Client: My target is a C4-type zinc ribbon domain-containing protein from candidate-phyla bacteria: MNNQLQILIQLSDLDTQLEELKNERIKNKEESLGFKVQAKETEIKKFRDSLRKRISSEMLNQYDRILKRYKMRAVAQVNDGVCYGCFMALPTSYVSELDRNNKIITCPNCGRILFWIE

The starting nanobody is: QVQLVESGGGLVQPGGSLRLSCAASGRSLSLYEDNWVRQPPGKGLEWVSGIYNFDGSTTYADSVEGRFTIIRDNDKKMVYLQMTSLKTEDTAVYYCARTELRGKGKVYEGQGTQVTVSS

Here is the predicted structure of the unmutated complex.
Amino acid sequence: MNNQLQILIQLSDLDTQLEELKNERIKNKEESLGFKVQAKETEIKKFRDSLRKRISSEMLNQYDRILKRYKMRAVAQVNDGVCYGCFMALPTSYVSELDRNNKIITCPNCGRILFWIE
Amino acid sequence: QVQLVESGGGLVQPGGSLRLSCAASGRSLSLYEDNWVRQPPGKGLEWVSGIYNFDGSTTYADSVEGRFTIIRDNDKKMVYLQMTSLKTEDTAVYYCARTELRGKGKVYEGQGTQVTVSS
């Protein structure tokens, strides 16, 4: 798997974890425990920021644009020729077998960064 | 592990309204997005709308924004699609789908419900 794609997948999972912690912090703030979750959020944000420095500016701009539009899932699995971000079929022969997970490829419909599990 | 069942489809005239329902059962991960996706006759799938479970934020395809509303009822474990100002091009089989936001991003899909907009 392409190194930039691996980092983008990991970044997507960290951004999801931050959303989980944010939701937990709001709940615990009302229960007087939110400050503990906030410290964990800060630690995850530092790691997220370190990953962002390892991503090319072009790919990071694409990633951030997708999150701004869709909030989550800037990276999407392809299953049976369908982008599972937007549920649109990819054009026939859009991605060769050799290019899957070896090149950074975006969905022509939603712009999400694509990966395959095989 | 997660089962989704759609209902509420039918025949409606242009300009009319329908509300689709999606009943969710089974065990889900903590973070997921529920989506409505449609397949017009002889065409591929088209995403319609999504809603996140963790903050209730919504997204819409440009073709339906302002006409369709996605609604979640956590107590009833239901997701709805309120459709208004229906057009003939809205004719499709409508599916609900749930995407887990952690792990491999597993997707669960229902069987679909038919919406036909015709005079």

Numbering each chain sequentially, how does it sit?

Consultant: All structures and binding outcomes here are computed, not measured. The binder's Asn35, Val37, Trp47, Ala97 and Val107 cover a largely hydrophobic target patch of Tyr70, Tyr84, Cys86 and Phe87. Its Tyr52, Phe54 and Leu101 surround the target's Lys71–Met72–Arg73 loop, while its Ser30, Leu31 and Arg102 meet an acidic helix bearing Glu20.

Client: What does D55Y do?

Consultant: Predicted binding is much weaker. Asp55 in CDR2 forms a salt bridge with target Lys71, which neutral, bulky tyrosine cannot make. The variant has no reliable placement, so that explanation is an inference.

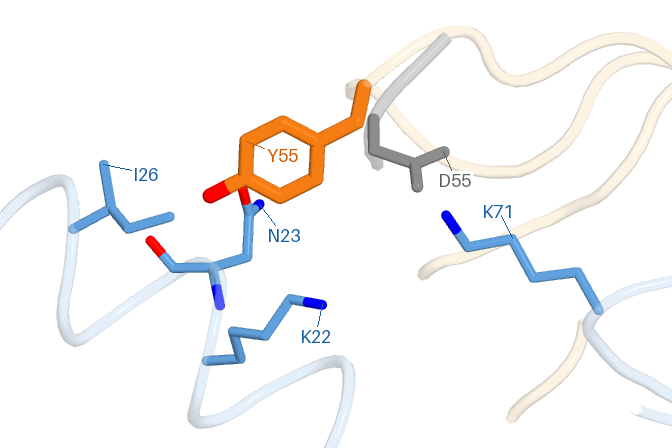
D55Y overlaid on the parent pose near target Asn23 and Lys71, with the old side chain gray, the new orange and target residues blue. These views use one predicted model apiece and draw its polar contacts as dashes; the text goes by what most predictions agree on, which may be fewer bonds.

Client: And L101Q?

Consultant: It is predicted to destabilize the complex. Leu101 in CDR3 rests against target Met72 and Arg73. Polar glutamine probably suits their nonpolar stretches less well, though its position is uncertain.

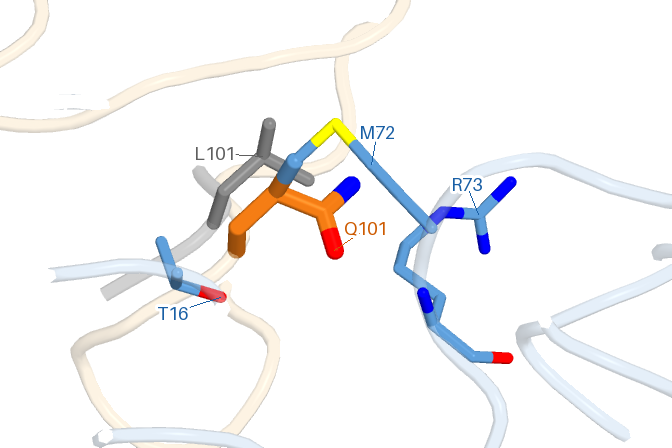
L101Q beside target Thr16, Met72 and Arg73.

Client: What about S57Y/L101H?

Consultant: Predicted binding is weaker. Ser57 in CDR2 only grazes target Lys71, while histidine puts another polar group in Leu101's place. No dependable pose emerges, and either edit could be responsible.

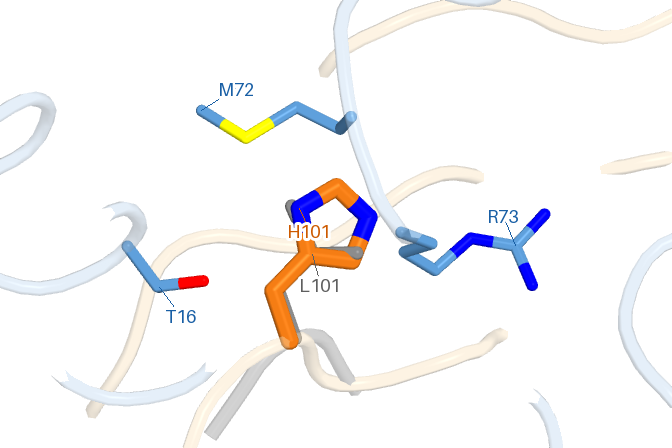
L101H beside target Thr16, Met72 and Arg73.

Client: How does L31S/T59W fare?

Consultant: It is predicted to stabilize the complex and becomes the parent sequence. In CDR1, Leu31 lies against target Glu19 and Glu20, whereas serine hydrogen-bonds to Glu20, plausibly a better match for an acidic surface. In CDR2, Trp59 leans on target Tyr70, which threonine hardly reaches. Binder Phe54 also gains contact with target Asn23. Neither edit can take sole credit.

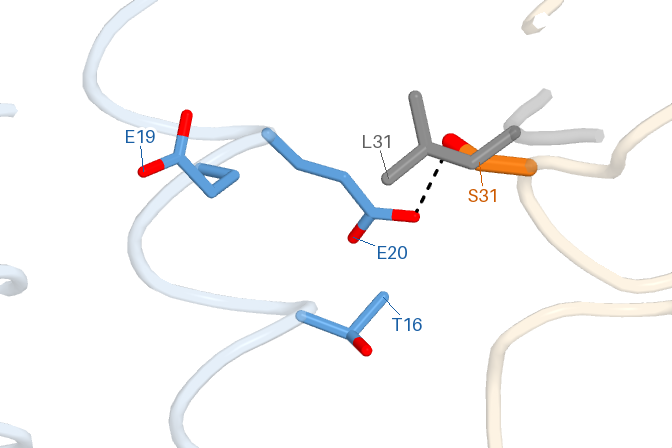
L31S with target Thr16, Glu19 and Glu20.

Client: And Y52G/G103L?

Consultant: This variant's predicted binding is weaker. Glycine gives up Tyr52's packing against target Lys71 and Met72 and its hydrogen bonds to the target backbone. Leu103 keeps glycine's backbone hydrogen bond to target Asp13 and adds packing there and on Ile9, apparently without compensating.

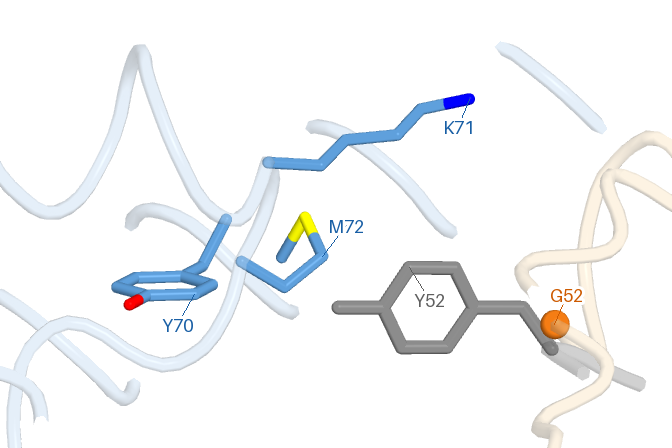
Y52G with target Tyr70, Lys71 and Met72.

Client: What happens with E33W?

Consultant: The edit is predicted to destabilize the complex. Glu33 in CDR1 pairs with target Arg73; tryptophan trades that salt bridge for contact with Met72, and binder Tyr52 and Phe54 lose hydrogen bonds. The negative charge seems more useful here than bulk.

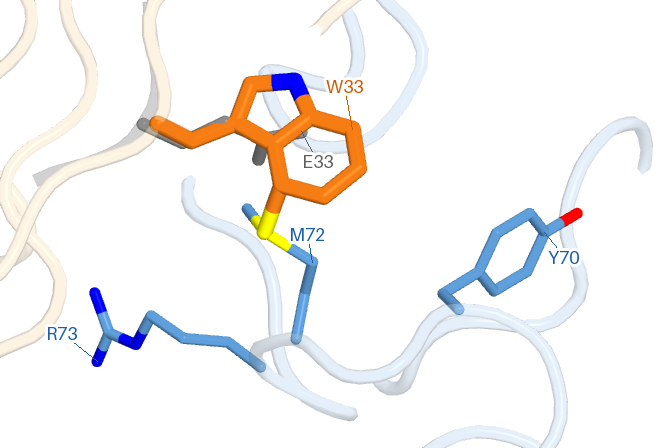
E33W near target Tyr70, Met72 and Arg73.

Client: How about N35W/V107F?

Consultant: Predicted binding is far weaker. Binder Asn35 touches target Phe87, and Val107 touches both Tyr84 and Phe87. Large rings may overcrowd this patch, but the variant cannot be placed reliably.

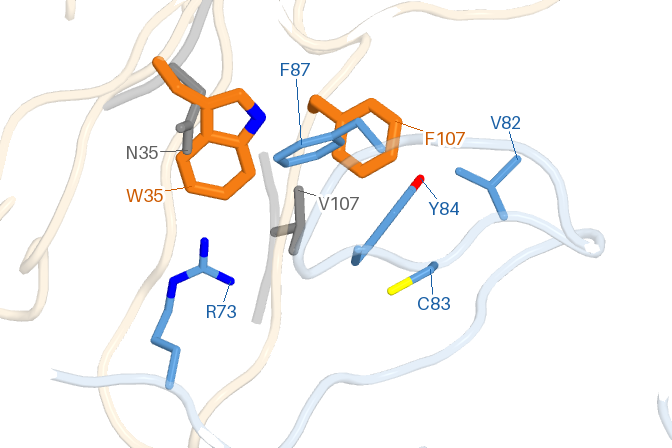
N35W/V107F overlaid on the parent pose near target Tyr84 and Phe87.

Client: And S31K/V107F?

Consultant: The pair is predicted to destabilize the complex severely, leaving no trustworthy pose. Lysine might seem suited to target Glu20, but it replaces Ser31's short hydrogen-bonding side chain. Phenylalanine may again crowd target Tyr84 and Phe87, so lysine cannot be judged alone.

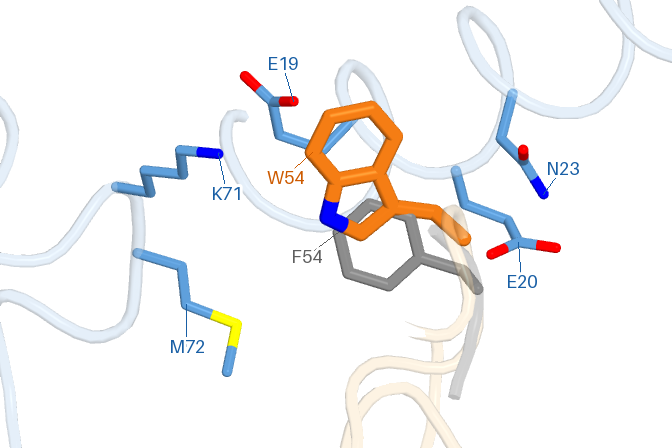
F54W with target Glu19, Glu20, Asn23, Lys71 and Met72.

Client: Taking F54W/R102W before that pair, how do the two variants compare with the parent sequence?

Consultant: Predicted binding is much weaker for F54W/R102W, just as for S31K/V107F. Phe54 in CDR2 fits against target Glu19, Asn23 and Met72, and Arg102 forms a salt bridge with target Glu20. The tryptophans add bulk and remove that charge, though their own contacts are unresolved.

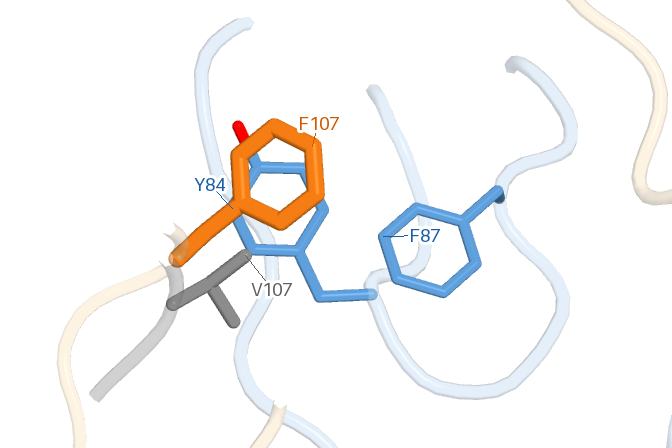
V107F overlaid on the parent pose beside target Tyr84 and Phe87.

Client: What does N35W/V107I give?

Consultant: Far weaker predicted binding, with no settled pose. Isoleucine only modestly enlarges Val107, so suspicion falls on tryptophan replacing Asn35 against target Phe87, although neither edit is isolated.

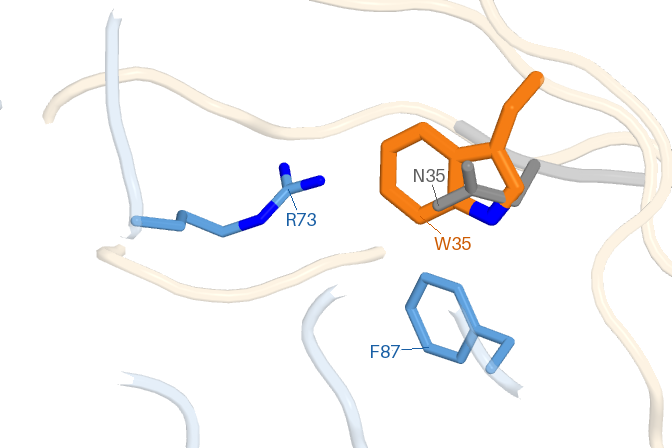
N35W near target Arg73 and Phe87.

Client: And D55Y/T99R?

Consultant: It is predicted to destabilize the complex greatly. Asp55's salt bridge to target Lys71 is removed, and Thr99, a CDR3 residue touching target Arg73, becomes positive. Both plausibly suit this basic loop poorly, but the new arrangement is uncertain.

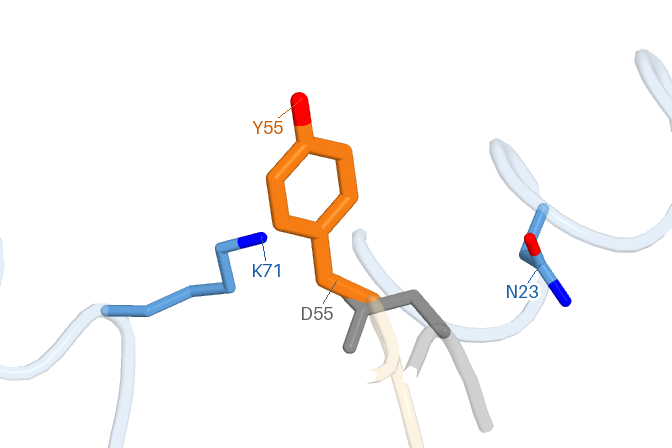
D55Y overlaid on the parent pose near target Asn23 and Lys71.

Client: What about F54S/L101E?

Consultant: Predicted binding is much weaker. Binder Phe54 and Leu101 both contact target Met72. Small serine and charged glutamate would probably strip away that hydrophobic cover, though there is no reliable structure to confirm it.

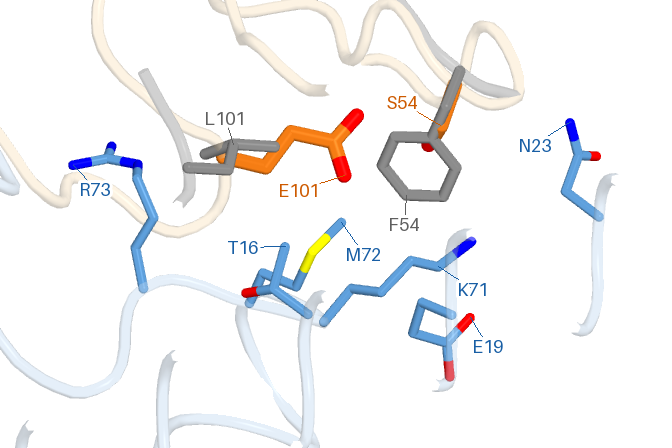
F54S/L101E overlaid on the parent pose near target Glu19, Asn23, Met72 and Arg73.

Client: How does S31N/Y52I do?

Consultant: Predicted binding is stronger, making this the parent sequence. Asn31, like serine, hydrogen-bonds to target Glu20. Ile52 loses tyrosine's hydrogen bonds but stays against target Met72, suggesting that hydrophobic packing suffices there. Binder Phe54 gains contact with target Glu20, and Trp59 a hydrogen bond to target Arg69's backbone. The edits' contributions cannot be separated.

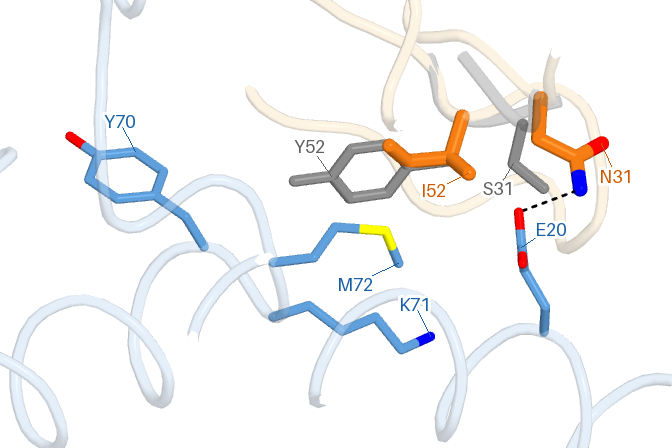
S31N/Y52I with target Glu20, Tyr70, Lys71 and Met72.

Client: And W59T?

Consultant: Restoring threonine is predicted to stabilize the complex, and the edit joins the parent sequence. Thr59 keeps contact with target Tyr70 and Lys71 but loses tryptophan's hydrogen bond to Arg69. That arginine now hydrogen-bonds to binder Tyr60's backbone and forms a salt bridge with binder Asp62. These gains may outweigh the salt bridges lost from binder Asp55 to Lys71 and from binder Arg102 to Asp13.

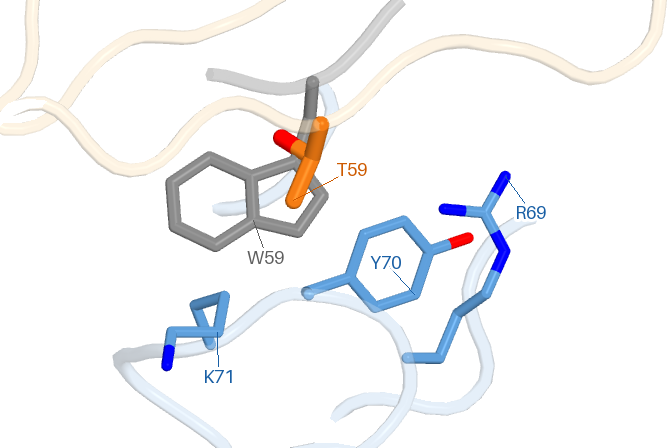
W59T beside target Arg69, Tyr70 and Lys71.

Client: What comes of S57G/T99R?

Consultant: Predicted binding is far weaker. Binder position 57 only brushes target Lys71 either way. Where Thr99 rests on target Arg73, arginine hydrogen-bonds to the backbone of Tyr84 and Gly85 but brings its charge near target Arg73 and Arg112. Repulsion is the likely cost.

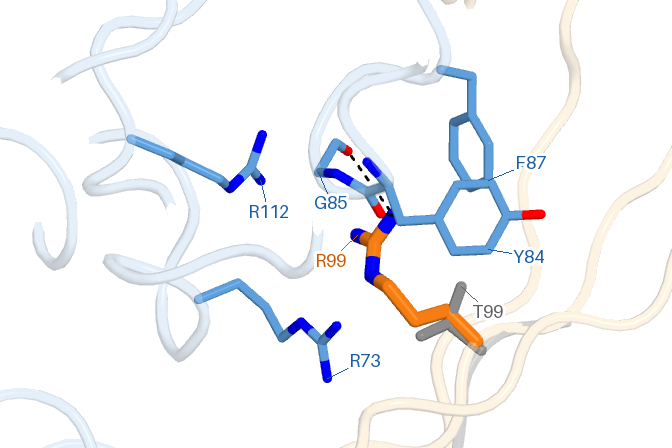
T99R among target Arg73, Tyr84, Gly85, Phe87 and Arg112.

Client: And F54W/V107T?

Consultant: This variant is predicted to destabilize the complex sharply. Trp54 retains phenylalanine's packing against target Glu19, Glu20 and Asn23 and adds Met72, though the backbone hydrogen bond to Asn23 is absent. Thr107, like valine, touches target Tyr84 and Phe87. The contacts do not explain so large a drop.

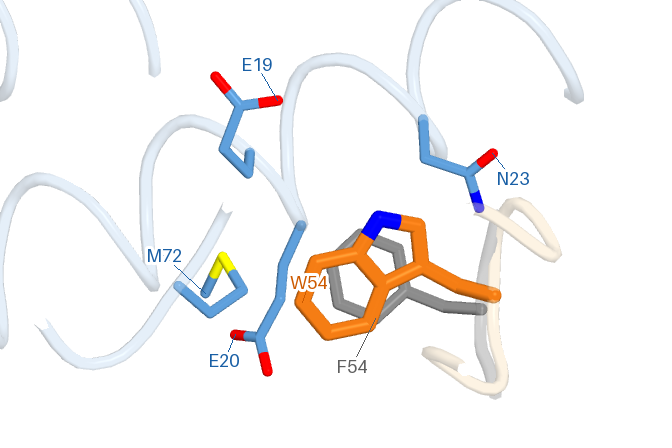
F54W with target Glu19, Glu20, Asn23 and Met72.

Client: What about R102Y/K104T?

Consultant: Predicted binding is essentially unchanged, so the parent sequence stays. Tyr102 replaces arginine's salt bridge to target Glu20 with a hydrogen bond and lies along Asp13 and Thr16. Thr104 largely loses lysine's contact with target Ile117, while binder Gly103 gains a backbone hydrogen bond to Asp13. Gains and losses may cancel.

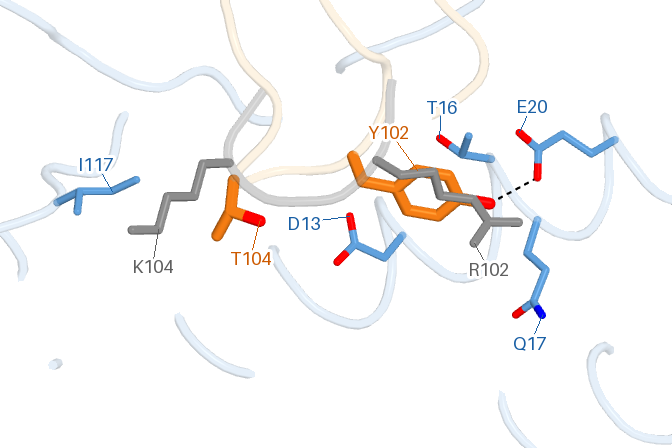
R102Y/K104T with target Asp13, Thr16, Gln17, Glu20 and Ile117.

Client: Which design comes out best?

Consultant: The one carrying L31N/Y52I relative to the start, with much stronger predicted binding: QVQLVESGGGLVQPGGSLRLSCAASGRSLSNYEDNWVRQPPGKGLEWVSGIINFDGSTTYADSVEGRFTIIRDNDKKMVYLQMTSLKTEDTAVYYCARTELRGKGKVYEGQGTQVTVSS

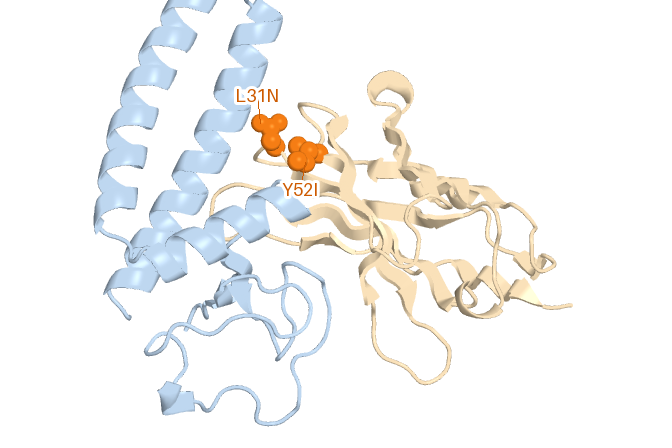
The final complex, with the target pale blue, the binder pale orange and side chains differing from the start as orange spheres.

Client: What does this target want from a binder?

Consultant: The predictions favor a small hydrogen-bonding residue at binder position 31, facing target Glu20, and hydrophobic packing from Ile52 and Leu101 against target Met72 and Arg73. They favor keeping Phe54 against the acidic helix, and compact Asn35 and Val107, alongside Val37, Trp47 and Ala97, around target Phe87. In the best design, threonine beats tryptophan at 59, with binder Tyr60 and Asp62 engaging target Arg69. Position 102 can reach Glu20 with arginine or, at least alongside K104T, tyrosine.

They disfavor replacing the binder's acidic Glu33 or Asp55 with aromatics, and making 101 polar. Less certainly, because the evidence comes from paired edits, they also disfavor positive charge at 99, glycine at 52, tryptophan at 35 or 54, and phenylalanine at 107.